Biochemist: Which surface does this antibody Fv cover on its target, a winged helix DNA-binding domain-containing protein from Halobacteria?

The target sequence: MVTDPREAVADLPPSAKLVFVVLENHERLTQAAIAEETLLPQRTVRYALEELREADVLHEELNIMDARQRFYSLSADEPDDDDPPVGLASESPASAR

The starting Fv: VH: EVQLVQSGAEVKKPGSSVKVSCKASGYTSSVFFISWVRQAPGQGLEWMGEIVFFFDLKYYAQKFQGRVTITADESTSTAYMELSSLRSEDTAVYYCARREIGGPGALAYWGQGTLVTVSS VL: NFMLTQPHSVSESPGKTVTISCTRSSGSISDNFRQWYQQRPGSAPTTVIYRDKNFRSGVPDRFSGSIDSSSNSASLTISGLKTEDEADYYCQSYDNEEPYLVFGGGTKLTVL

Here is the predicted structure of the unmutated complex.
Amino acid sequence: MVTDPREAVADLPPSAKLVFVVLENHERLTQAAIAEETLLPQRTVRYALEELREADVLHEELNIMDARQRFYSLSADEPDDDDPPVGLASESPASAR
Amino acid sequence: EVQLVQSGAEVKKPGSSVKVSCKASGYTSSVFFISWVRQAPGQGLEWMGEIVFFFDLKYYAQKFQGRVTITADESTSTAYMELSSLRSEDTAVYYCARREIGGPGALAYWGQGTLVTVSS
Amino acid sequence: NFMLTQPHSVSESPGKTVTISCTRSSGSISDNFRQWYQQRPGSAPTTVIYRDKNFRSGVPDRFSGSIDSSSNSASLTISGLKTEDEADYYCQSYDNEEPYLVFGGGTKLTVL
């Protein structure tokens, strides 16, 4: 059990830490909204989200109103859920640092 | 309400450095962004860089890379911008501006500006 | 990188409508436009429009923004011009590839 999600991200790249903080301050966001808040390129945001997923702190759900989008939130703020993993194929590694 | 109070005006010689402070007061979350923007007399606004307080995460405009250093002291909610190797062209008003995470339309609060004059 | 081009100055009579343009040289303004700022003489800038919507705190409804993807431009429209609207106006967009903000060159609005 993670008692402090910020400890789970302490060793992640700066871009992942920034996305984590943005998600702490919102109920849920699309990838595009995360990019706007962080000023990160979309590829860097995708990479950051994969890092957060691998750190087991990320929750993802489909936007029921637009299935082309996903909403992202932190797992500590969501009900326990067995959603299948959503892989983010990223060719842009931690370039934001 | 958020206020940004900057350090006072400075007169510097070419080749020296200046460090401008920007203290945030009022309601303050642990995470926010401080941008530094300058304006030479009669000229437009020029973005210099940005820092995120909670993480050691900084971004600099390419023009200033290598001459500007942006830092923060989270315990006092104060950001700093240091510009080195000053030239007369660096004479400007230097502003800090805060943007919030998570509000409708990321709000920018601006400091009052700090005039830095570089003269022989 | 990219540039934001604004007219150097515009002028119009009180009560009329003025539009200030902001054209992005490369990359998408509709994906990356952030804000319009107003700067009165001797003062710090203030945000008047975020994206294409009024920034509500203290901004009159006569200020409006729009984005036109086909011309890759944003516009600030001020209707019912008042003498207190005389100021410099700056648009702002950001870079797609690196964390980098760009201001337009600024437009001096004169109300005659």
């Amino acid at each position: 059990m993670v008692t402090d999600p910020r400890e789970a991200v302490a060793d992640l790249p700066p871009s992942a830490k920034l996305v984590f903080v943005v998600l702490e301050n919102h109920e849920r966001l699309t990838q595009a909204a995360i990019a706007e808040e962080t000023l990160l390129p979309q590829r860097t945001v995708r990479y950051a989200l994969e890092e957060l997923r691998e750190a087991d702190v990320l929750h993802e759900e489909l936007n029921i109103m637009d299935a082309r989008q996903r909403f992202y939130s932190l797992s500590a703020d969501e009900p326990d859920d067995d959603d299948p993993p959503v892989g983010l194929a990223s060719e842009s590694p931690a370039s934001a640092r | 309400e958020v206020q940004l109070v900057q350090s006072g005006a400075e007169v510097k010689k070419p080749g020296s450095s200046v460090k401008v402070s920007c203290k945030a007061s009022g309601y303050t979350s642990s995470v926010f962004f401080i941008s530094w923007v300058r304006q030479a007399p009669g000229q437009g606004l020029e973005w210099m860089g940005e820092i995120v307080f909670f993480f050691d995460l900084k971004y600099y405009a390419q023009k200033f890379q290598g001459r500007v250093t942006i830092t923060a002291d989270e315990s006092t909610s104060t950001a700093y911008m240091e510009l080195s190797s000053l030239r007369s062209e660096d004479t400007a008003v230097y502003y800090c501006a805060r943007r919030e995470i998570g509000g409708p339309g990321a709000l920018a609060y601006w400091g009052q500006g700090t005039l830095v004059t570089v003269s022989s | 990188n990219f540039m934001l081009t604004q007219p150097h100055s515009v002028s119009e009579s009180p009560g009329k409508t003025v539009t200030i343009s902001c054209t992005r040289s490369s990359g998408s303004i509709s994906d990356n436009f952030r804000q319009w700022y107003q700067q009165r003489p001797g003062s710090a800038p203030t945000t008047v429009i975020y994206r294409d919507k009024n920034f509500r705190s203290g901004v009159p409804d006569r200020f409006s923004g729009s984005i036109d993807s086909s011309s890759n431009s944003a516009s600030l429209t001020i209707s019912g011009l008042k003498t207190e609207d005389e100021a410099d106006y700056y648009c702002q967009s950001y870079d797609n590839e690196e964390p980098y903000l760009v201001f337009g060159g600024g437009t001096k609005l004169t109300v005659l």

Structural biologist: It covers a largely hydrophobic helical face from P14 to N25, the acidic pair E36 and E37, and the loop carrying L39 and L40. Binder residues are marked HC or LC for heavy or light chain, and unmarked residues are the target's. Numbering is sequential along each chain. All structures and effects on binding here come from computational prediction, not from experiments.

Biochemist: What does HC F54L+P104G+G105T do?

Structural biologist: It is predicted to bind far more tightly than the start and becomes the current lead. In CDR-H3, two previously idle positions engage the acidic pair: the HC G104 backbone hydrogen-bonds to E37, and HC T105 rests against E36. Replacing rigid proline with glycine may let the loop settle there. LC P99 also reaches L39, while HC L54 gives up the phenylalanine's contact with R6 and LC R51 loses its salt bridge to E36. No single edit can take the credit.

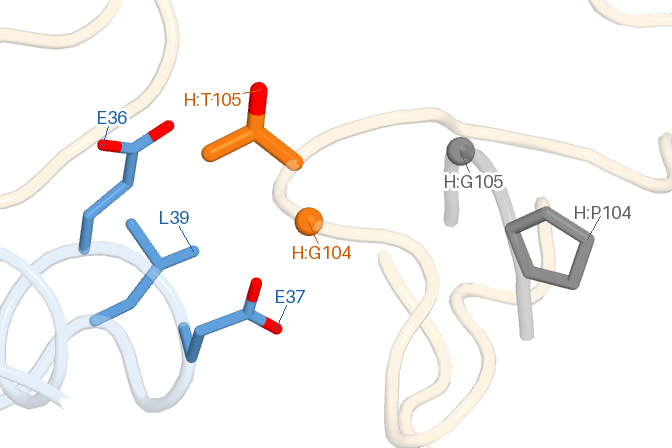
HC G105T+P104G near E36, E37 and L39, with the old binder overlaid on the new pose, old side chains gray, new ones orange and target residues blue. Here and below, any dashes link polar atoms that lie close in one sampled model; the text counts only contacts that most of the models share.

Biochemist: On that lead, how does HC V52L+F53A+F55L fare?

Structural biologist: It scores far below, with no reliable placement on the target. In the lead's CDR-H2, HC V52 touches L18, and HC F55 lies across K17, L18 and V21. The replacements remain hydrophobic, so shape probably matters on this helix.

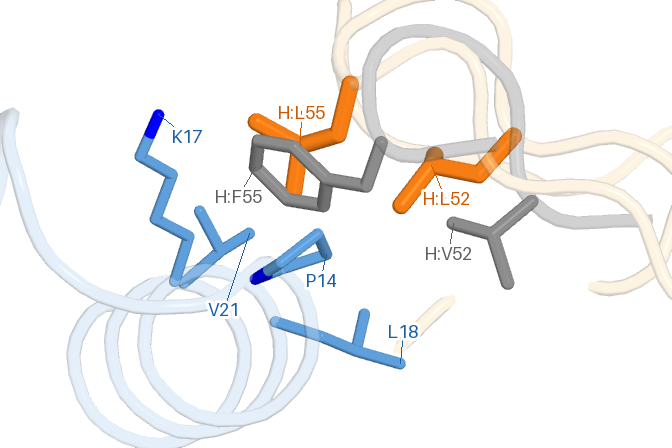
HC F55L+V52L beside P14, K17, L18 and V21.

Biochemist: And HC A108D with LC F33L+P99E?

Structural biologist: That is predicted to be neutral, so the lead stays. HC 108 and LC 33 make no lasting contact before or after. LC E99 loses the proline's contacts with L39, L40 and P41, and LC R34 loses its salt bridge to E36. New hydrogen bonds from LC N96 to the A35 and L40 backbones may compensate.

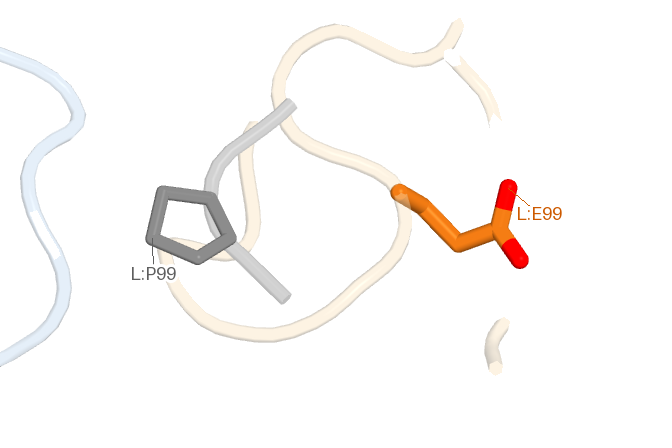
LC P99E, with the old binder overlaid on the new pose.

Biochemist: What about HC F53P+F55V+T105G?

Structural biologist: The predicted effect is strongly negative. HC V55 keeps K17 and L18 but falls short of V21, and HC G105 lacks the side chain that met E36. The binder shifts, separating HC I101 from V21 and LC P99 from L39. HC 53 stays off the target, though proline could distort its loop.

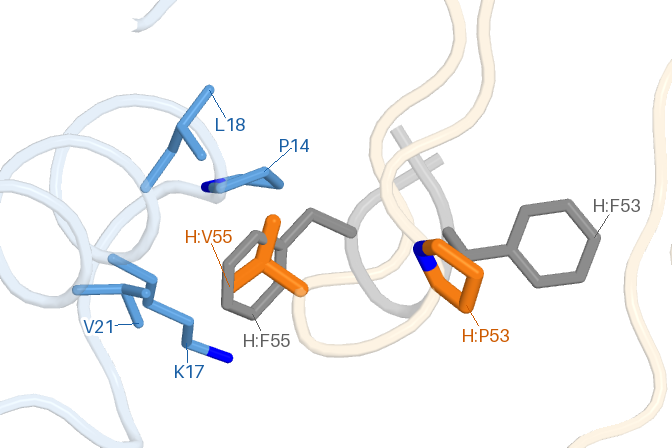
HC F55V+F53P with P14, K17, L18 and V21.

Biochemist: How about HC V52I+F55V+L57F with LC Y94V?

Structural biologist: This variant is expected to reduce affinity sharply. HC I52 still meets L18, but HC V55 retains only K17, HC F57 trades L18 for L40, and HC I101 leaves V22. In CDR-L3, LC V94 keeps L39 but loses E36. Thinner coverage of the hydrophobic helix is a likely cause.

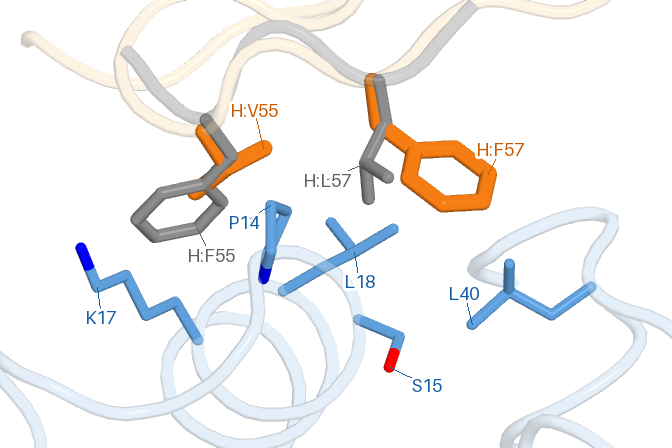
HC L57F+F55V near P14, K17, L18 and L40, with the old binder overlaid on the new pose.

Biochemist: What happens with HC G103L and LC F33L+P99E+Y100Q?

Structural biologist: The variant scores above the current lead and replaces it. CDR-L1 now engages E36: LC L33 adds packing and a backbone hydrogen bond, and LC N32 hydrogen-bonds too, although LC R34 loses its salt bridge. HC W47 and HC E50 close around L39, plausibly burying it better, while LC E99 keeps only P41. LC F33L+P99E also appears in the neutral variant, so context seems to matter. HC L103 only grazes E37, like the glycine, and LC Q100 loses a faint touch on L39, so their own contacts don't explain the gain.

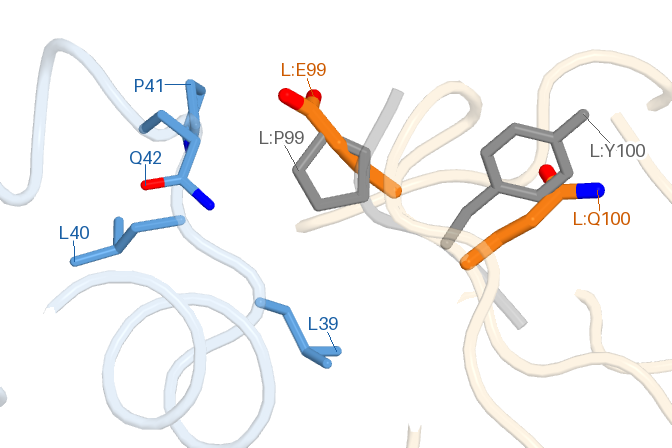
LC P99E+Y100Q beside L39, L40, P41 and Q42.

Biochemist: From there, what does HC I101Y+T105R with LC L33N give?

Structural biologist: It is predicted to bind far more weakly, and no dependable complex emerges. In the lead, HC I101 fits against V21, V22 and N25, while HC T105 and LC L33 both contact E36. Tyrosine and arginine may be too bulky there, even though arginine's charge complements the acidic pair.

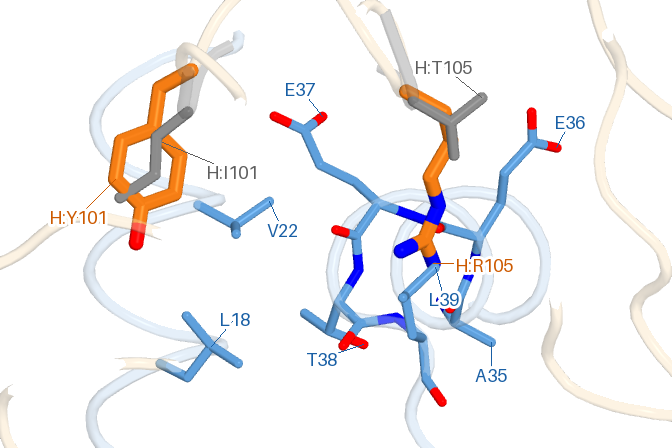
HC I101Y+T105R overlaid on the earlier pose, near L18, V22, E36 and E37.

Biochemist: And HC F53A+F55L with LC L33Y+Y94V?

Structural biologist: It scores below the current lead. HC A53 stays out of contact and LC Y33 preserves the interactions with E36, but HC L55 loses V21 and LC V94 loses E36. The binder moves, drawing HC W47, HC E50 and HC R99 off L39. Added hydrogen bonds from LC N96 to the target backbone apparently cannot repay that packing.

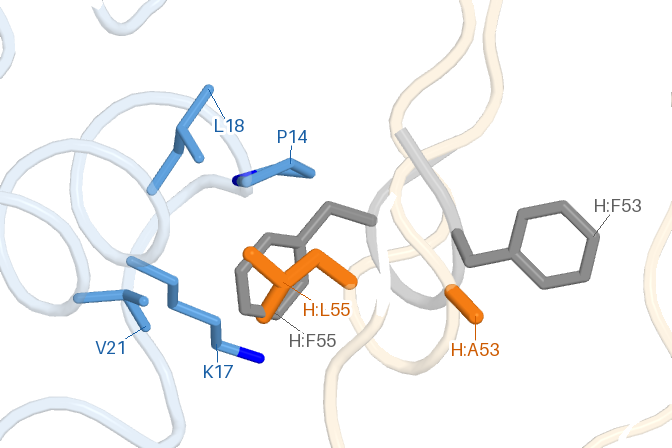
HC F55L+F53A alongside P14, K17, L18 and V21.

Biochemist: What of HC F33P+Y59N+R99E with LC Y94G?

Structural biologist: That is predicted to be highly deleterious, leaving the binding position uncertain. It removes aromatic rings that cover L18, L39 and L40. In the lead, HC Y59 and HC R99 also hydrogen-bond to the backbones of T38 and E37, respectively, and a glutamate at HC 99 could be repelled by the acidic pair.

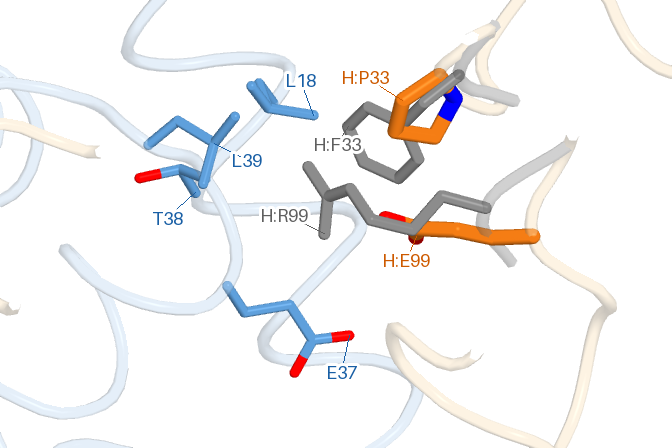
HC R99E+F33P overlaid on the earlier pose, near L18, E37, T38 and L39.

Biochemist: How does HC I101E+G102S+T105R do?

Structural biologist: It scores far below the current lead, without a trustworthy pose. Glutamate puts a charge where isoleucine meets valines, which is probably costly. Serine may disturb the HC G102 backbone hydrogen bond to E37, and arginine again replaces the compact threonine against E36.

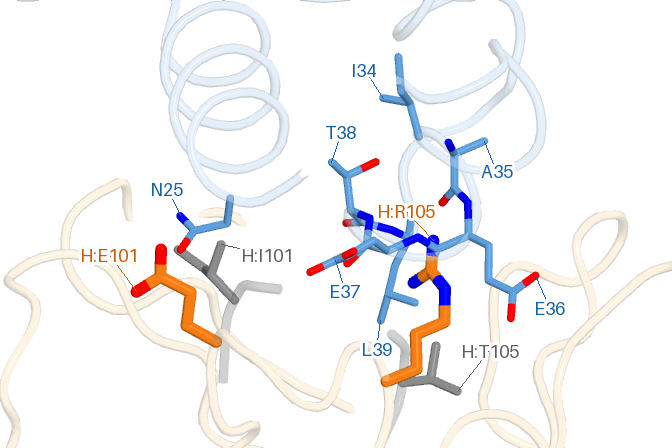
HC I101E+T105R overlaid on the earlier pose, near N25, E36 and E37.

Biochemist: And HC F33N+E50R+I101F with LC L101I?

Structural biologist: Affinity is expected to fall steeply, and the complex cannot be placed with confidence. In the lead, HC F33 and HC I101 sit on the hydrophobic helix, while HC E50 and LC L101 border L39. Both patches change together, so the culprit is unclear.

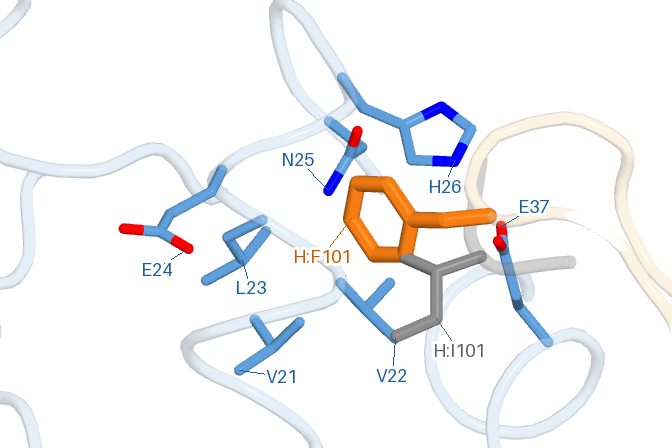
HC I101F overlaid on the earlier pose, near V21, V22, N25 and H26.

Biochemist: What about HC F55I+R99K+G102K with LC L33V?

Structural biologist: The predicted effect is large and negative, with no convincing arrangement. The swaps that look conservative all alter working contacts: the HC F55 ring on the helix, HC R99 on E37 and L39, and LC L33 on E36. Lysine may also crowd the close approach of HC G102 to E37.

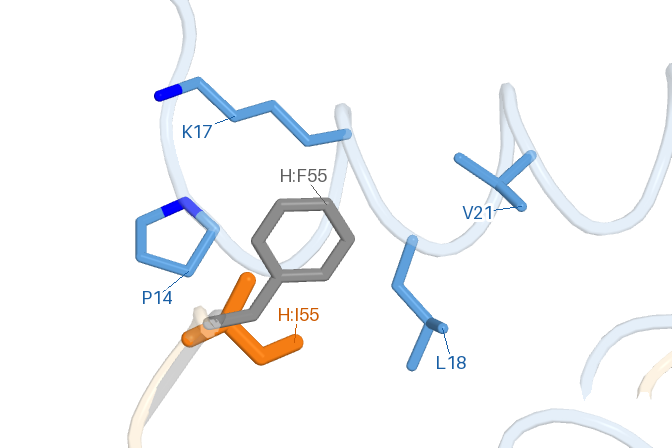
HC F55I overlaid on the earlier pose, near P14, K17, L18 and V21.

Biochemist: How does HC F55L with LC L33Y+Y94V+E99A compare?

Structural biologist: It is predicted to bind more weakly than the current lead. LC Y33 and LC V94 keep their predecessors' partners, and LC N96 gains a hydrogen bond to the A35 backbone. However, HC L55 again misses V21, LC A99 loses P41, and HC E50 leaves L39. Each variant replacing HC F55 scores lower, suggesting that the ring's reach matters, though that edit never comes alone.

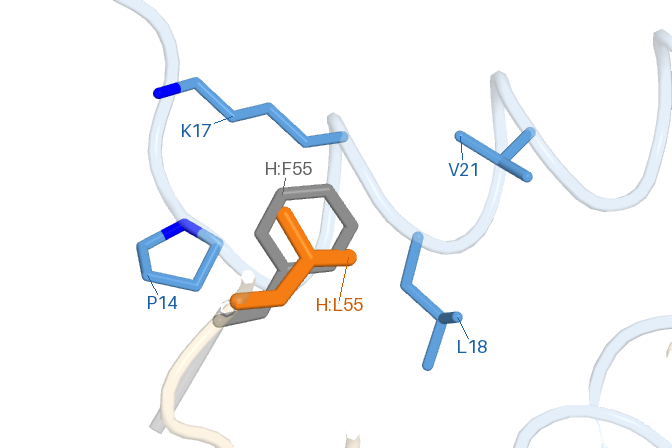
HC F55L next to P14, K17, L18 and V21.

Biochemist: And HC G102R with LC N32R+Y94R+E99I?

Structural biologist: It is predicted to be strongly deleterious. The binder shifts, HC R102 meets N25 instead of bonding to E37, and LC R32 and LC L33 no longer hydrogen-bond to E36. LC R94 bonds to the A35 and L39 backbones and LC I99 adds packing on L39, but HC W47 and HC E50 lose that leucine. Extra positive charge seems no substitute for fit.

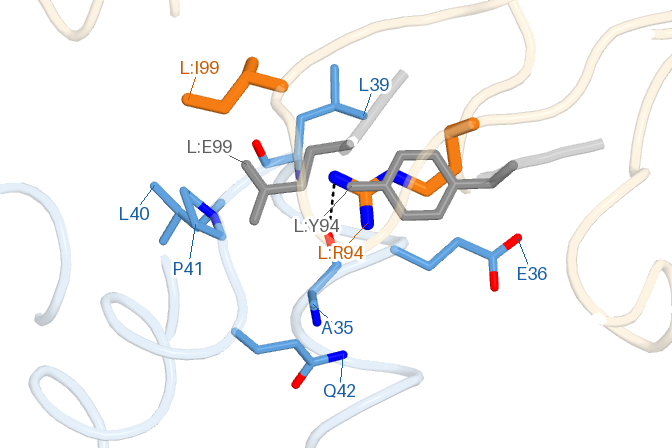
LC Y94R+E99I beside A35, E36, L39 and P41.

Biochemist: What does HC E50I+G102S+L103Y with LC L101W do?

Structural biologist: It scores far below the current lead and yields no credible pose. HC E50 and LC L101 adjoin L39 in the lead, where tryptophan may not fit. HC L103 only brushes E37, but serine next door could disrupt the glycine's backbone hydrogen bond.

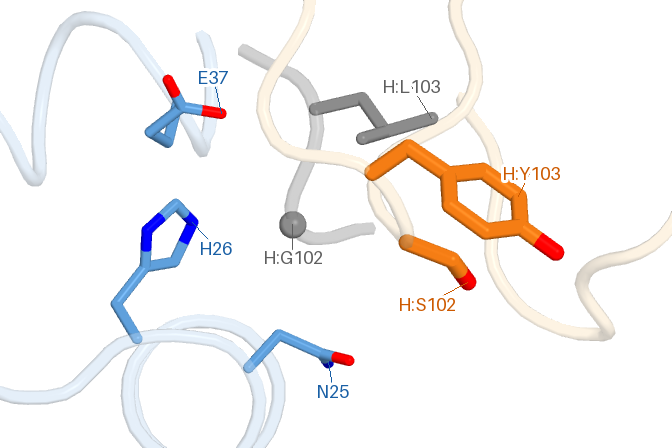
HC L103Y+G102S overlaid on the earlier pose, near N25, H26 and E37.

Biochemist: Which design is best overall?

Structural biologist: The one carrying HC F54L+G103L+P104G+G105T and LC F33L+P99E+Y100Q. It is predicted to bind far more tightly than the start, with a confidently modelled interface.

Its sequence: VH: EVQLVQSGAEVKKPGSSVKVSCKASGYTSSVFFISWVRQAPGQGLEWMGEIVFLFDLKYYAQKFQGRVTITADESTSTAYMELSSLRSEDTAVYYCARREIGLGTALAYWGQGTLVTVSS VL: NFMLTQPHSVSESPGKTVTISCTRSSGSISDNLRQWYQQRPGSAPTTVIYRDKNFRSGVPDRFSGSIDSSSNSASLTISGLKTEDEADYYCQSYDNEEEQLVFGGGTKLTVL

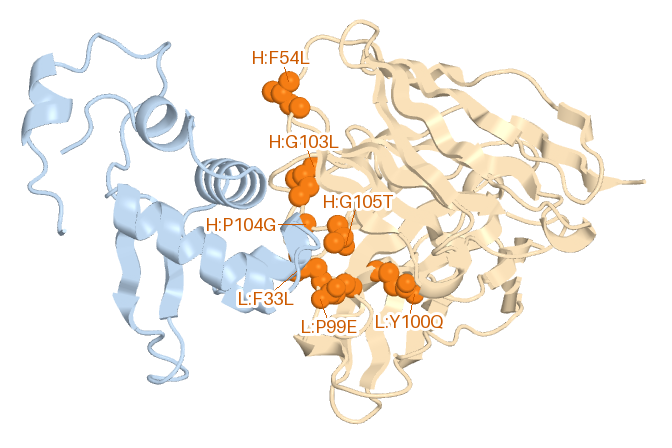
The whole final complex, with the target pale blue, the binder pale orange and side chains that differ from the start as orange spheres.

Biochemist: So what does this target want from a binder?

Structural biologist: On the hydrophobic helix, the predictions favor aromatic rings at HC 33 and HC 55, with aliphatic HC V52, HC L57 and HC I101. They favor enclosing L39 with HC W47, HC E50, HC Y59, HC R99, LC Y94 and LC L101. At the acidic pair, they prefer hydrogen bonds from HC R99, HC G102, LC N32 and LC L33, plus a compact HC T105. Because the edits come in groups, each preference is an inference. The predictions argue against shrinking HC F55 or LC Y94, putting bulk or charge at HC 101, giving HC G102 a side chain, and adding arginine or lysine merely because the target is acidic nearby.